Scientist: What surface does this minibinder cover on its target, a flavin reductase like domain-containing protein? These are the sequences.

Target: MNTREWSTVTDTAAQTETTDRFKNAFRLHPAGVALVSGVAPDGPVGLTLSSVASVSAEPPVLSFSVTRATGSAGGILSAPSFVVHFLTSGQREVAEAFARTGAPRFTDEQGWETLPTGEPYLPSAAVALRCVAREVHPVGPSNLILADVLEVLPGADGAAPLLYQDRRFLSWDSVVEL

Starting binder: DYEFAKKYRKRLREIFEKIKEARNKDPEEWRRLKEEYQKVREEFIAELNKHGLPPSFLYGYGAAGGLGLFSYYQ

Folding the sequences together gives this model.
């Protein structure tokens, strides 16, 4: 009785604590900042991401995850093609705009173009990767996307990457070779 | 607003909703619908080009102001 009840409470508390520790652990892990953009029937959609990873060079495949399936995330999940941009240290403002609900997006001041294939494209990024969704895998409230890279679009040469750690945007200039 | 564009947007919206329904439920239908969507979008873009209209007309809203018309249309 008490052991069974104690174990049940302990398991629930341990799972809640593990979730919190998981979140905190990933704040420590530095990541490059990316911006994914696509088109939905009601207009352009986009999201700032820190989860982009290379999966394979041959064939060229990347992955990323999005949480929820509504709004901009829902649009990206359903869009047949999209563009993943690796952002530069000078692009903190656009990164914040696409991470924050209600901020202006796809403005002329942000520098967006439309590709001949219809996707919103940010030529000022370090590089852009035009993709099609290969697989989508749900995990709880999130979705893991694998995407084929069809095209690598040119960007700003020599630009320092935008980094993200501990809920802060950082520039490459903060990095010291050891 | 152009009547052909309204028809294409409706077709794209209908396919898009089917893509959402098939996602994570029917992988073959999901793939087929994405291919269909891309073909219809290519047709729409070709028709826009014939009318001298930018790809931003895919969206149906003040795309010139919101998406910026530049390098690809000059």
């Amino acid at each position: 009785m008490n052991t069974r009840e104690w174990s049940t409470v302990t398991d629930t508390a341990a799972q809640t604590e593990t979730t919190d520790r998981f979140k905190n652990a990933f704040r420590l892990h530095p990541a490059g900042v990316a911006l994914v953009s696509g088109v939905a029937p009601d207009g352009p959609v986009g999201l700032t991401l820190s989860s982009v990873a290379s999966v394979s060079a041959e064939p060229p495949v990347l992955s990323f995850s999005v949480t929820r399936a509504t709004g901009s995330a829902g649009g990206i999940l359903s869009a047949p093609s999209f563009v993943v941009h690796f952002l530069t240290s000078g692009q903190r403002e656009v990164a914040e705009a696409f991470a924050r609900t209600g901020a202006p997006r796809f403005t002329d001041e942000q520098g967006w173009e439309t590709l001949p294939t219809g996707e919103p494209y940010l030529p000022s990024a370090a590089v852009a990767l035009r993709c099609v969704a290969r697989e989508v895998h749900p995990v709880g409230p999130s979705n893991l996307i694998l995407a084929d890279v069809l095209e690598v679009l040119p960007g700003a040469d020599g630009a320092a990457p935008l980094l993200y750690q501990d809920r802060r945007f950082l520039s490459w200039d903060s990095v010291v070779e050891l | 607003d152009y009547e052909f564009a309204k028809k294409y947007r409706k077709r794209l919206r209908e396919i898009f909703e089917k893509i959402k329904e098939a996602r994570n439920k029917d992988p073959e239908e999901w793939r087929r619908l994405k291919e269909e969507y891309q073909k219809v979008r290519e047709e729409f873009i070709a028709e826009l080009n014939k009318h001298g209209l930018p790809p931003s007309f895919l969206y149906g809203y003040g795309a010139a102001g919101g998406l910026g018309l530049f390098s690809y249309y000059q």

Colleague: Its helices cover a patch of strands, proline-bearing loops and a helix end, around target Ser78 and Pro80. Every structure and effect we discuss is a model's prediction, plausible but untested by experiment.

Scientist: The first candidate has proline in place of Leu67, a binder loop residue with no lasting target contact. What happens?

Colleague: It is predicted to be tolerated, and the starting design remains the running best. The binder shifts, but proline makes no lasting contact either, which may explain the indifference.

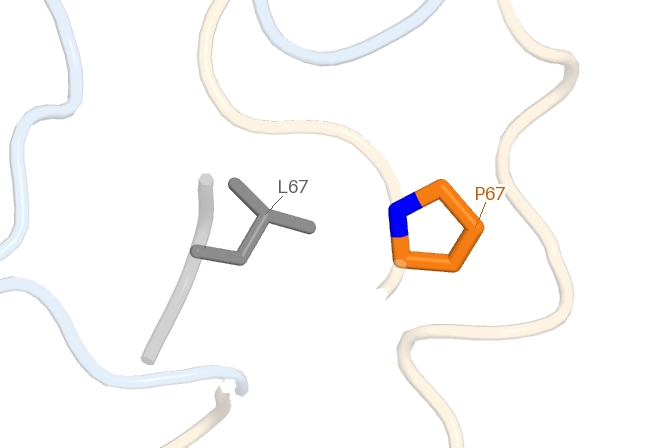
Proline in place of Leu67, with old side chains gray, new ones orange and target residues blue, though none is near enough to appear here. Here and below, any dashes link polar atoms that lie close in one sampled model; the discussion ignores those that don't recur across predictions.

Scientist: What about threonine in place of Ile19, with phenylalanine in place of Asn24? Ile19, in the first helix, rests on target Ser78; loop residue Asn24 touches target Pro138 and hydrogen-bonds to target Asn143.

Colleague: That is a predicted loss, and the binder's placement becomes uncertain. Phenylalanine's side chain cannot make that hydrogen bond, and threonine offers less nonpolar surface, so either could be responsible.

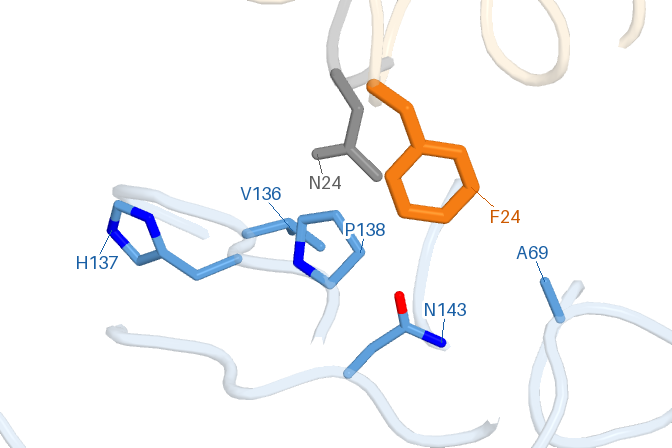
Phenylalanine in place of Asn24, near target Pro138 and Asn143.

Scientist: And serine in place of Ile45, which lies against target Thr117 from the second helix?

Colleague: The candidate is less likely to bind, by the model, and has no reliable placement. Small, polar serine probably cannot supply isoleucine's packing against this loop.

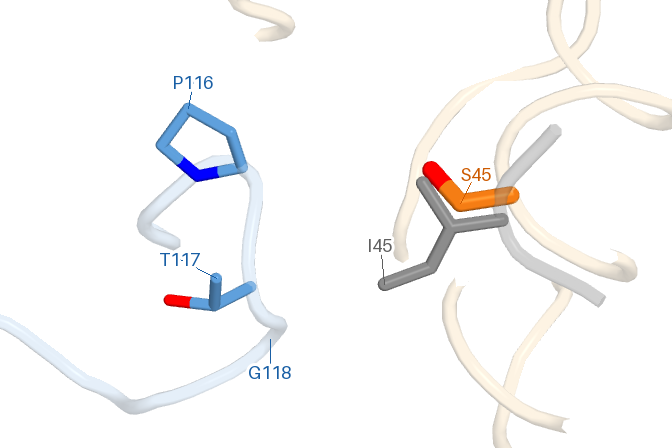
Serine in place of Ile45, near target Pro116, Thr117 and Gly118.

Scientist: Next come valine in place of Lys34 and methionine in place of the uncontacted Leu67. From the second helix, Lys34 touches target Pro80 and hydrogen-bonds to the backbone of target Ala133.

Colleague: The pair is predicted to strengthen binding and joins the running best. Valine keeps the proline contact, while methionine has no steady partner. The binder shifts: its Phe16 reaches target Pro80, and its Arg13 and Arg31 hydrogen-bond to the target backbone at Pro41 and Arg134, respectively. Valine may suit the nonpolar proline ring, but neither edit is isolated.

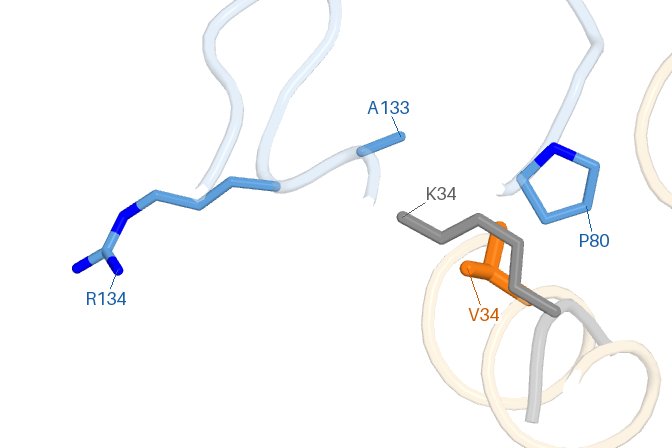
Valine in place of Lys34, near target Pro80, Ala133 and Arg134.

Scientist: In the binder's tail, Phe70 grazes target Arg105 and Ser71 has no steady contact. How does leucine in place of each fare?

Colleague: It is predicted to weaken binding. Leu70 meets target Thr48, Tyr164 and Phe169, but the binder moves, and its Arg13 and Arg41 lose hydrogen bonds to the target backbone. The new packing perhaps fails to repay that cost.

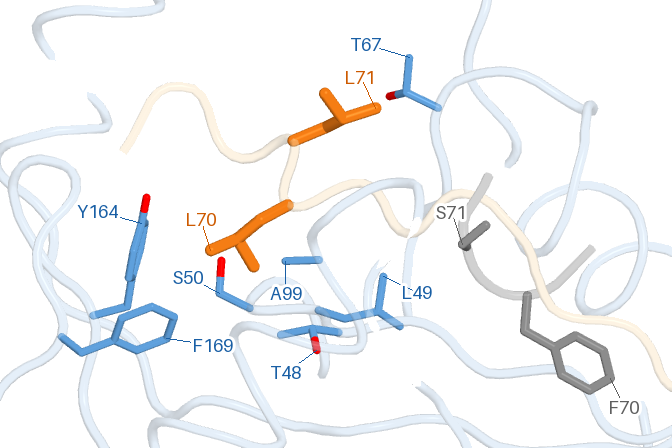
Leucine in place of both Phe70 and Ser71, near target Thr48, Tyr164 and Phe169.

Scientist: Consider valine in place of Ile45, beside target Thr117, with phenylalanine in place of Tyr59, which touches target Val39 and Thr114 from the third helix.

Colleague: The prediction is a loss. Valine only brushes target Pro116, and phenylalanine retains target Val39 but not Thr114. Both edits trim side chains, plausibly loosening the fit.

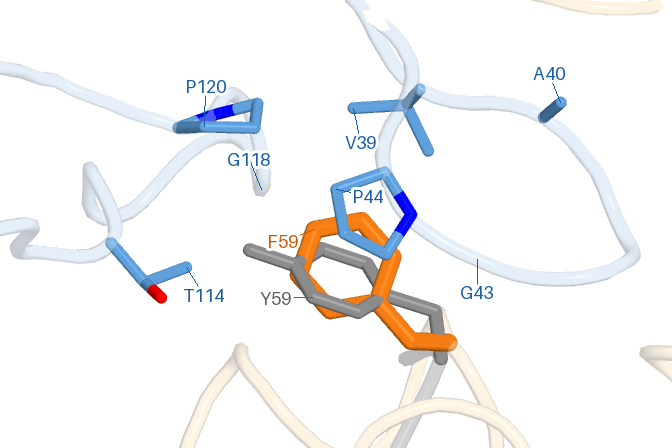
Phenylalanine in place of Tyr59, near target Val39 and Thr114.

Scientist: What of arginine in place of Ile45 and valine in place of Phe70, the residues touching target Thr117 and, faintly, Arg105?

Colleague: Together they are predicted to be damaging. Arginine lies against target Pro116, valine has no lasting contact, and the shifted binder's Pro55 leaves target Thr114. A long, charged side chain may substitute poorly for isoleucine, though the blame cannot be divided.

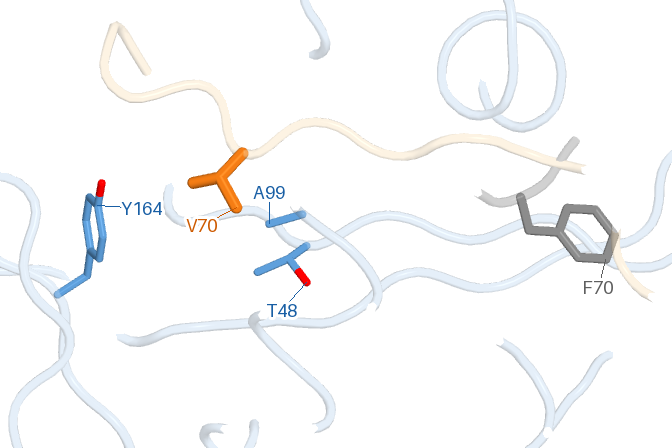
Valine in place of Phe70, with target Thr48, Ala99 and Tyr164.

Scientist: The second helix now gets proline in place of Arg31 and isoleucine in place of Tyr37. The arginine bonds to the backbone of target Arg134, and the tyrosine leans on target Pro80.

Colleague: This candidate is far less likely to bind, by the model, and its position is unresolved. Proline may disrupt the helix, while isoleucine removes an aromatic ring of the kind that pairs well with prolines.

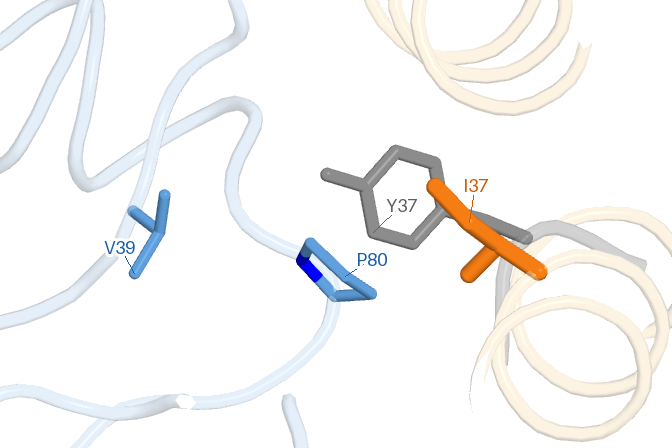
Isoleucine in place of Tyr37, near target Val39 and Pro80.

Scientist: Suppose valine in place of Ile45, at target Thr117, comes with tyrosine in place of Met67, which lacks a steady partner?

Colleague: Binding is predicted to weaken. Valine merely skims target Pro116 and Thr117, as tyrosine does target Phe106. Both candidates with Val45 pack less closely here, suggesting that isoleucine's extra carbon matters.

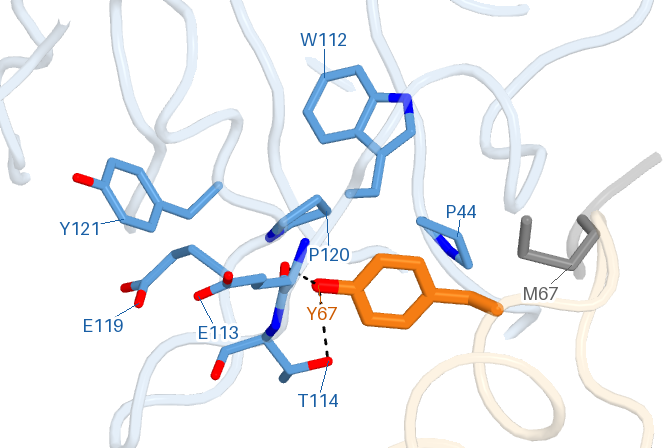
Tyrosine in place of Met67, with target Pro44, Trp112 and Thr114.

Scientist: And leucine in place of Lys20, which meets target Ser78 from the first helix, plus aspartate in place of Ser71, without lasting contact?

Colleague: That gives a large predicted loss, with no dependable arrangement of the complex. Both edits make the binder more negative, possibly unhelpful near the target's acidic residues, but the contacts do not settle the cause.

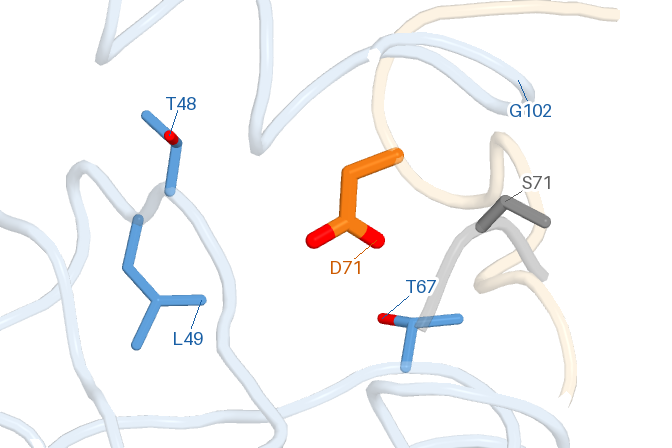
Aspartate in place of Ser71, with target Thr48, Leu49, Thr67 and Gly102.

Scientist: Neither Pro27, in the binder's second helix, nor Gly66, in its tail, steadily touches the target. What does arginine in place of each do?

Colleague: The pair is predicted to be advantageous and is carried forward. Arg27 brushes target Glu135 and His137, while Arg66 finds no steady partner. Binder Lys20 loses its packing and Arg41 its backbone hydrogen bond. Charge attraction may help, but the contacts explain little.

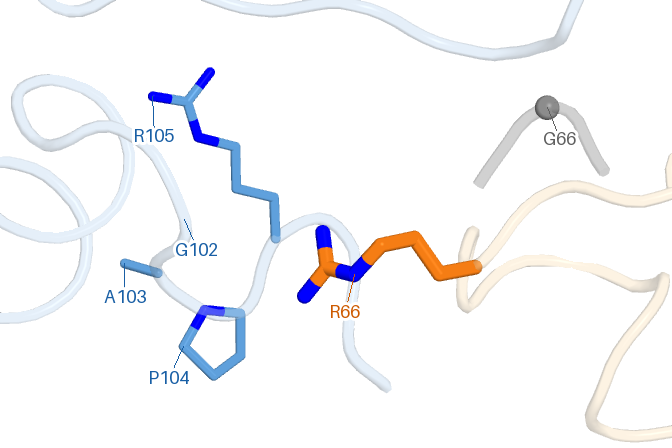
Arginine in place of Gly66, with target Gly102, Pro104 and Arg105.

Scientist: How about glutamate in place of Arg41 and methionine in place of Ile45? Arg41 hydrogen-bonds to target Ser81 and forms a salt bridge with target Glu119; Ile45 still meets target Thr117.

Colleague: They are predicted to be severely damaging, leaving the placement uncertain. Glutamate would likely repel target Glu119, and methionine may fit poorly too.

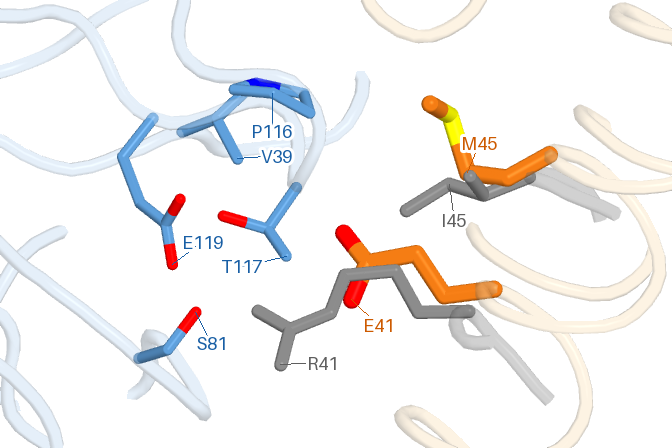
Glutamate in place of Arg41 and methionine in place of Ile45, near target Ser81, Thr117 and Glu119.

Scientist: In the running best, loop residues Tyr61 and Met67 both rest on target Pro44. What about glutamate in place of each?

Colleague: By the model, binding becomes less likely. Neither glutamate holds a contact, and the binder shifts, its Tyr59 reaching target Pro44 as its Pro55 leaves target Leu115. Carboxylates are probably poor cover for that proline.

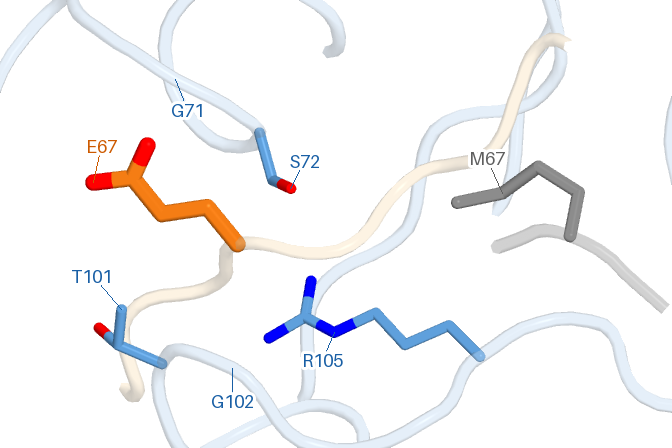
Glutamate in place of Met67, with target Thr101, Gly102 and Arg105.

Scientist: Take glutamate in place of Arg13 with arginine in place of Tyr73. From the first helix, Arg13 lies on target Pro41, bonds to its backbone and pairs with target Asp42. Tyr73, in the tail, has no steady contact.

Colleague: A predicted loss follows. Glutamate still touches the proline but loses the hydrogen bond and salt bridge, while Arg73 stays unengaged. Charge reversal beside the aspartate seems the likelier cause.

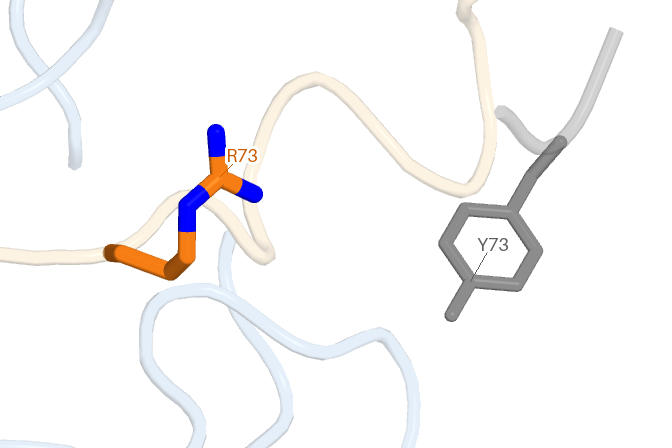
Arginine in place of Tyr73, with no target residue near enough to show.

Scientist: What about leucine in place of Gln38, which touches target Pro80 and Val132 from the second helix?

Colleague: It is a predicted gain and enters the running best. Leucine keeps the same partners, and binder Arg41 regains its bond to the backbone of target Thr117. A hydrocarbon probably suits these nonpolar neighbors better than an amide.

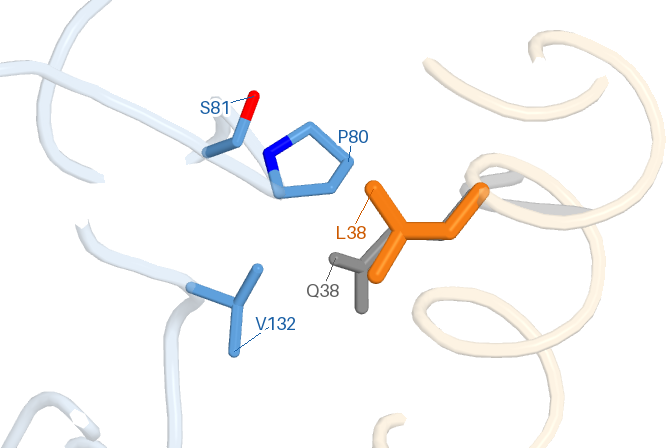
Leucine in place of Gln38, near target Pro80, Ser81 and Val132.

Scientist: And aspartate in place of Glu35, unengaged on the second helix, with lysine in place of Phe70, now against target Pro44?

Colleague: The predicted effect is neutral, so the running best stands. Neither new residue holds a contact, but binder Leu69 takes over target Pro44, and binder Arg31 bonds to the target backbone at Ala133 and Arg134, perhaps compensating.

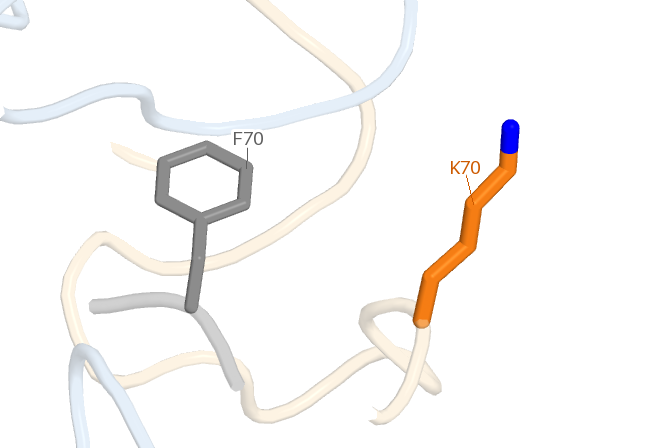
Lysine in place of Phe70, with no target residue close enough to draw.

Scientist: How does glycine in place of Lys20 fare, where lysine now only grazes target Ser78?

Colleague: It is predicted to be tolerated, but is not kept. Glycine grazes the same serine, and binder Phe16 adds contact with target Gly75. The lysine side chain apparently contributes little in this design.

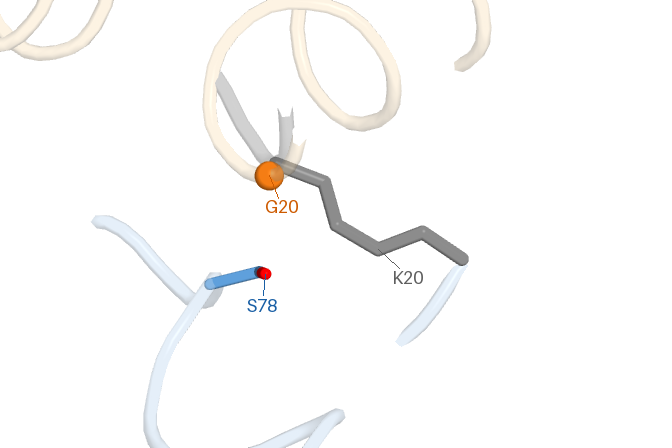
Glycine in place of Lys20, beside target Ser78.

Scientist: Which design is best overall?

Colleague: The one carrying Arg27, Val34, Leu38, Arg66 and Met67. By the model, it is far more likely to bind than the start, with a confidently predicted interface.

Final binder: DYEFAKKYRKRLREIFEKIKEARNKDREEWRRLVEEYLKVREEFIAELNKHGLPPSFLYGYGAAGRMGLFSYYQ

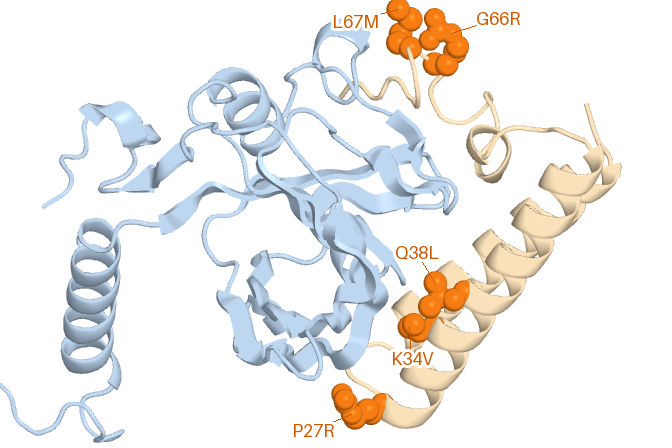
The final complex, with the target pale blue, the binder pale orange and changed side chains as orange spheres.

Scientist: So what does this target want from a binder?

Colleague: The predictions favor nonpolar cover around target Pro80, from aromatic Phe16 and Tyr37 and aliphatic Val34 and Leu38. They favor arginines at binder positions 13 and 41, facing target Asp42 and Glu119, and isoleucine at 45 against target Thr117. Binder Asn24 supplies a hydrogen bond and Tyr59 aromatic packing; binder Arg23 and Trp30 also carry the interface, though no edit tests them.

The tail tolerates some substitutions, but new contacts there need not help. The predictions disfavor serine at binder position 45 and, judging only from paired edits, acidic residues facing target Asp42, Glu119 or Pro44, proline at binder position 31, and removing the ring of binder Tyr37.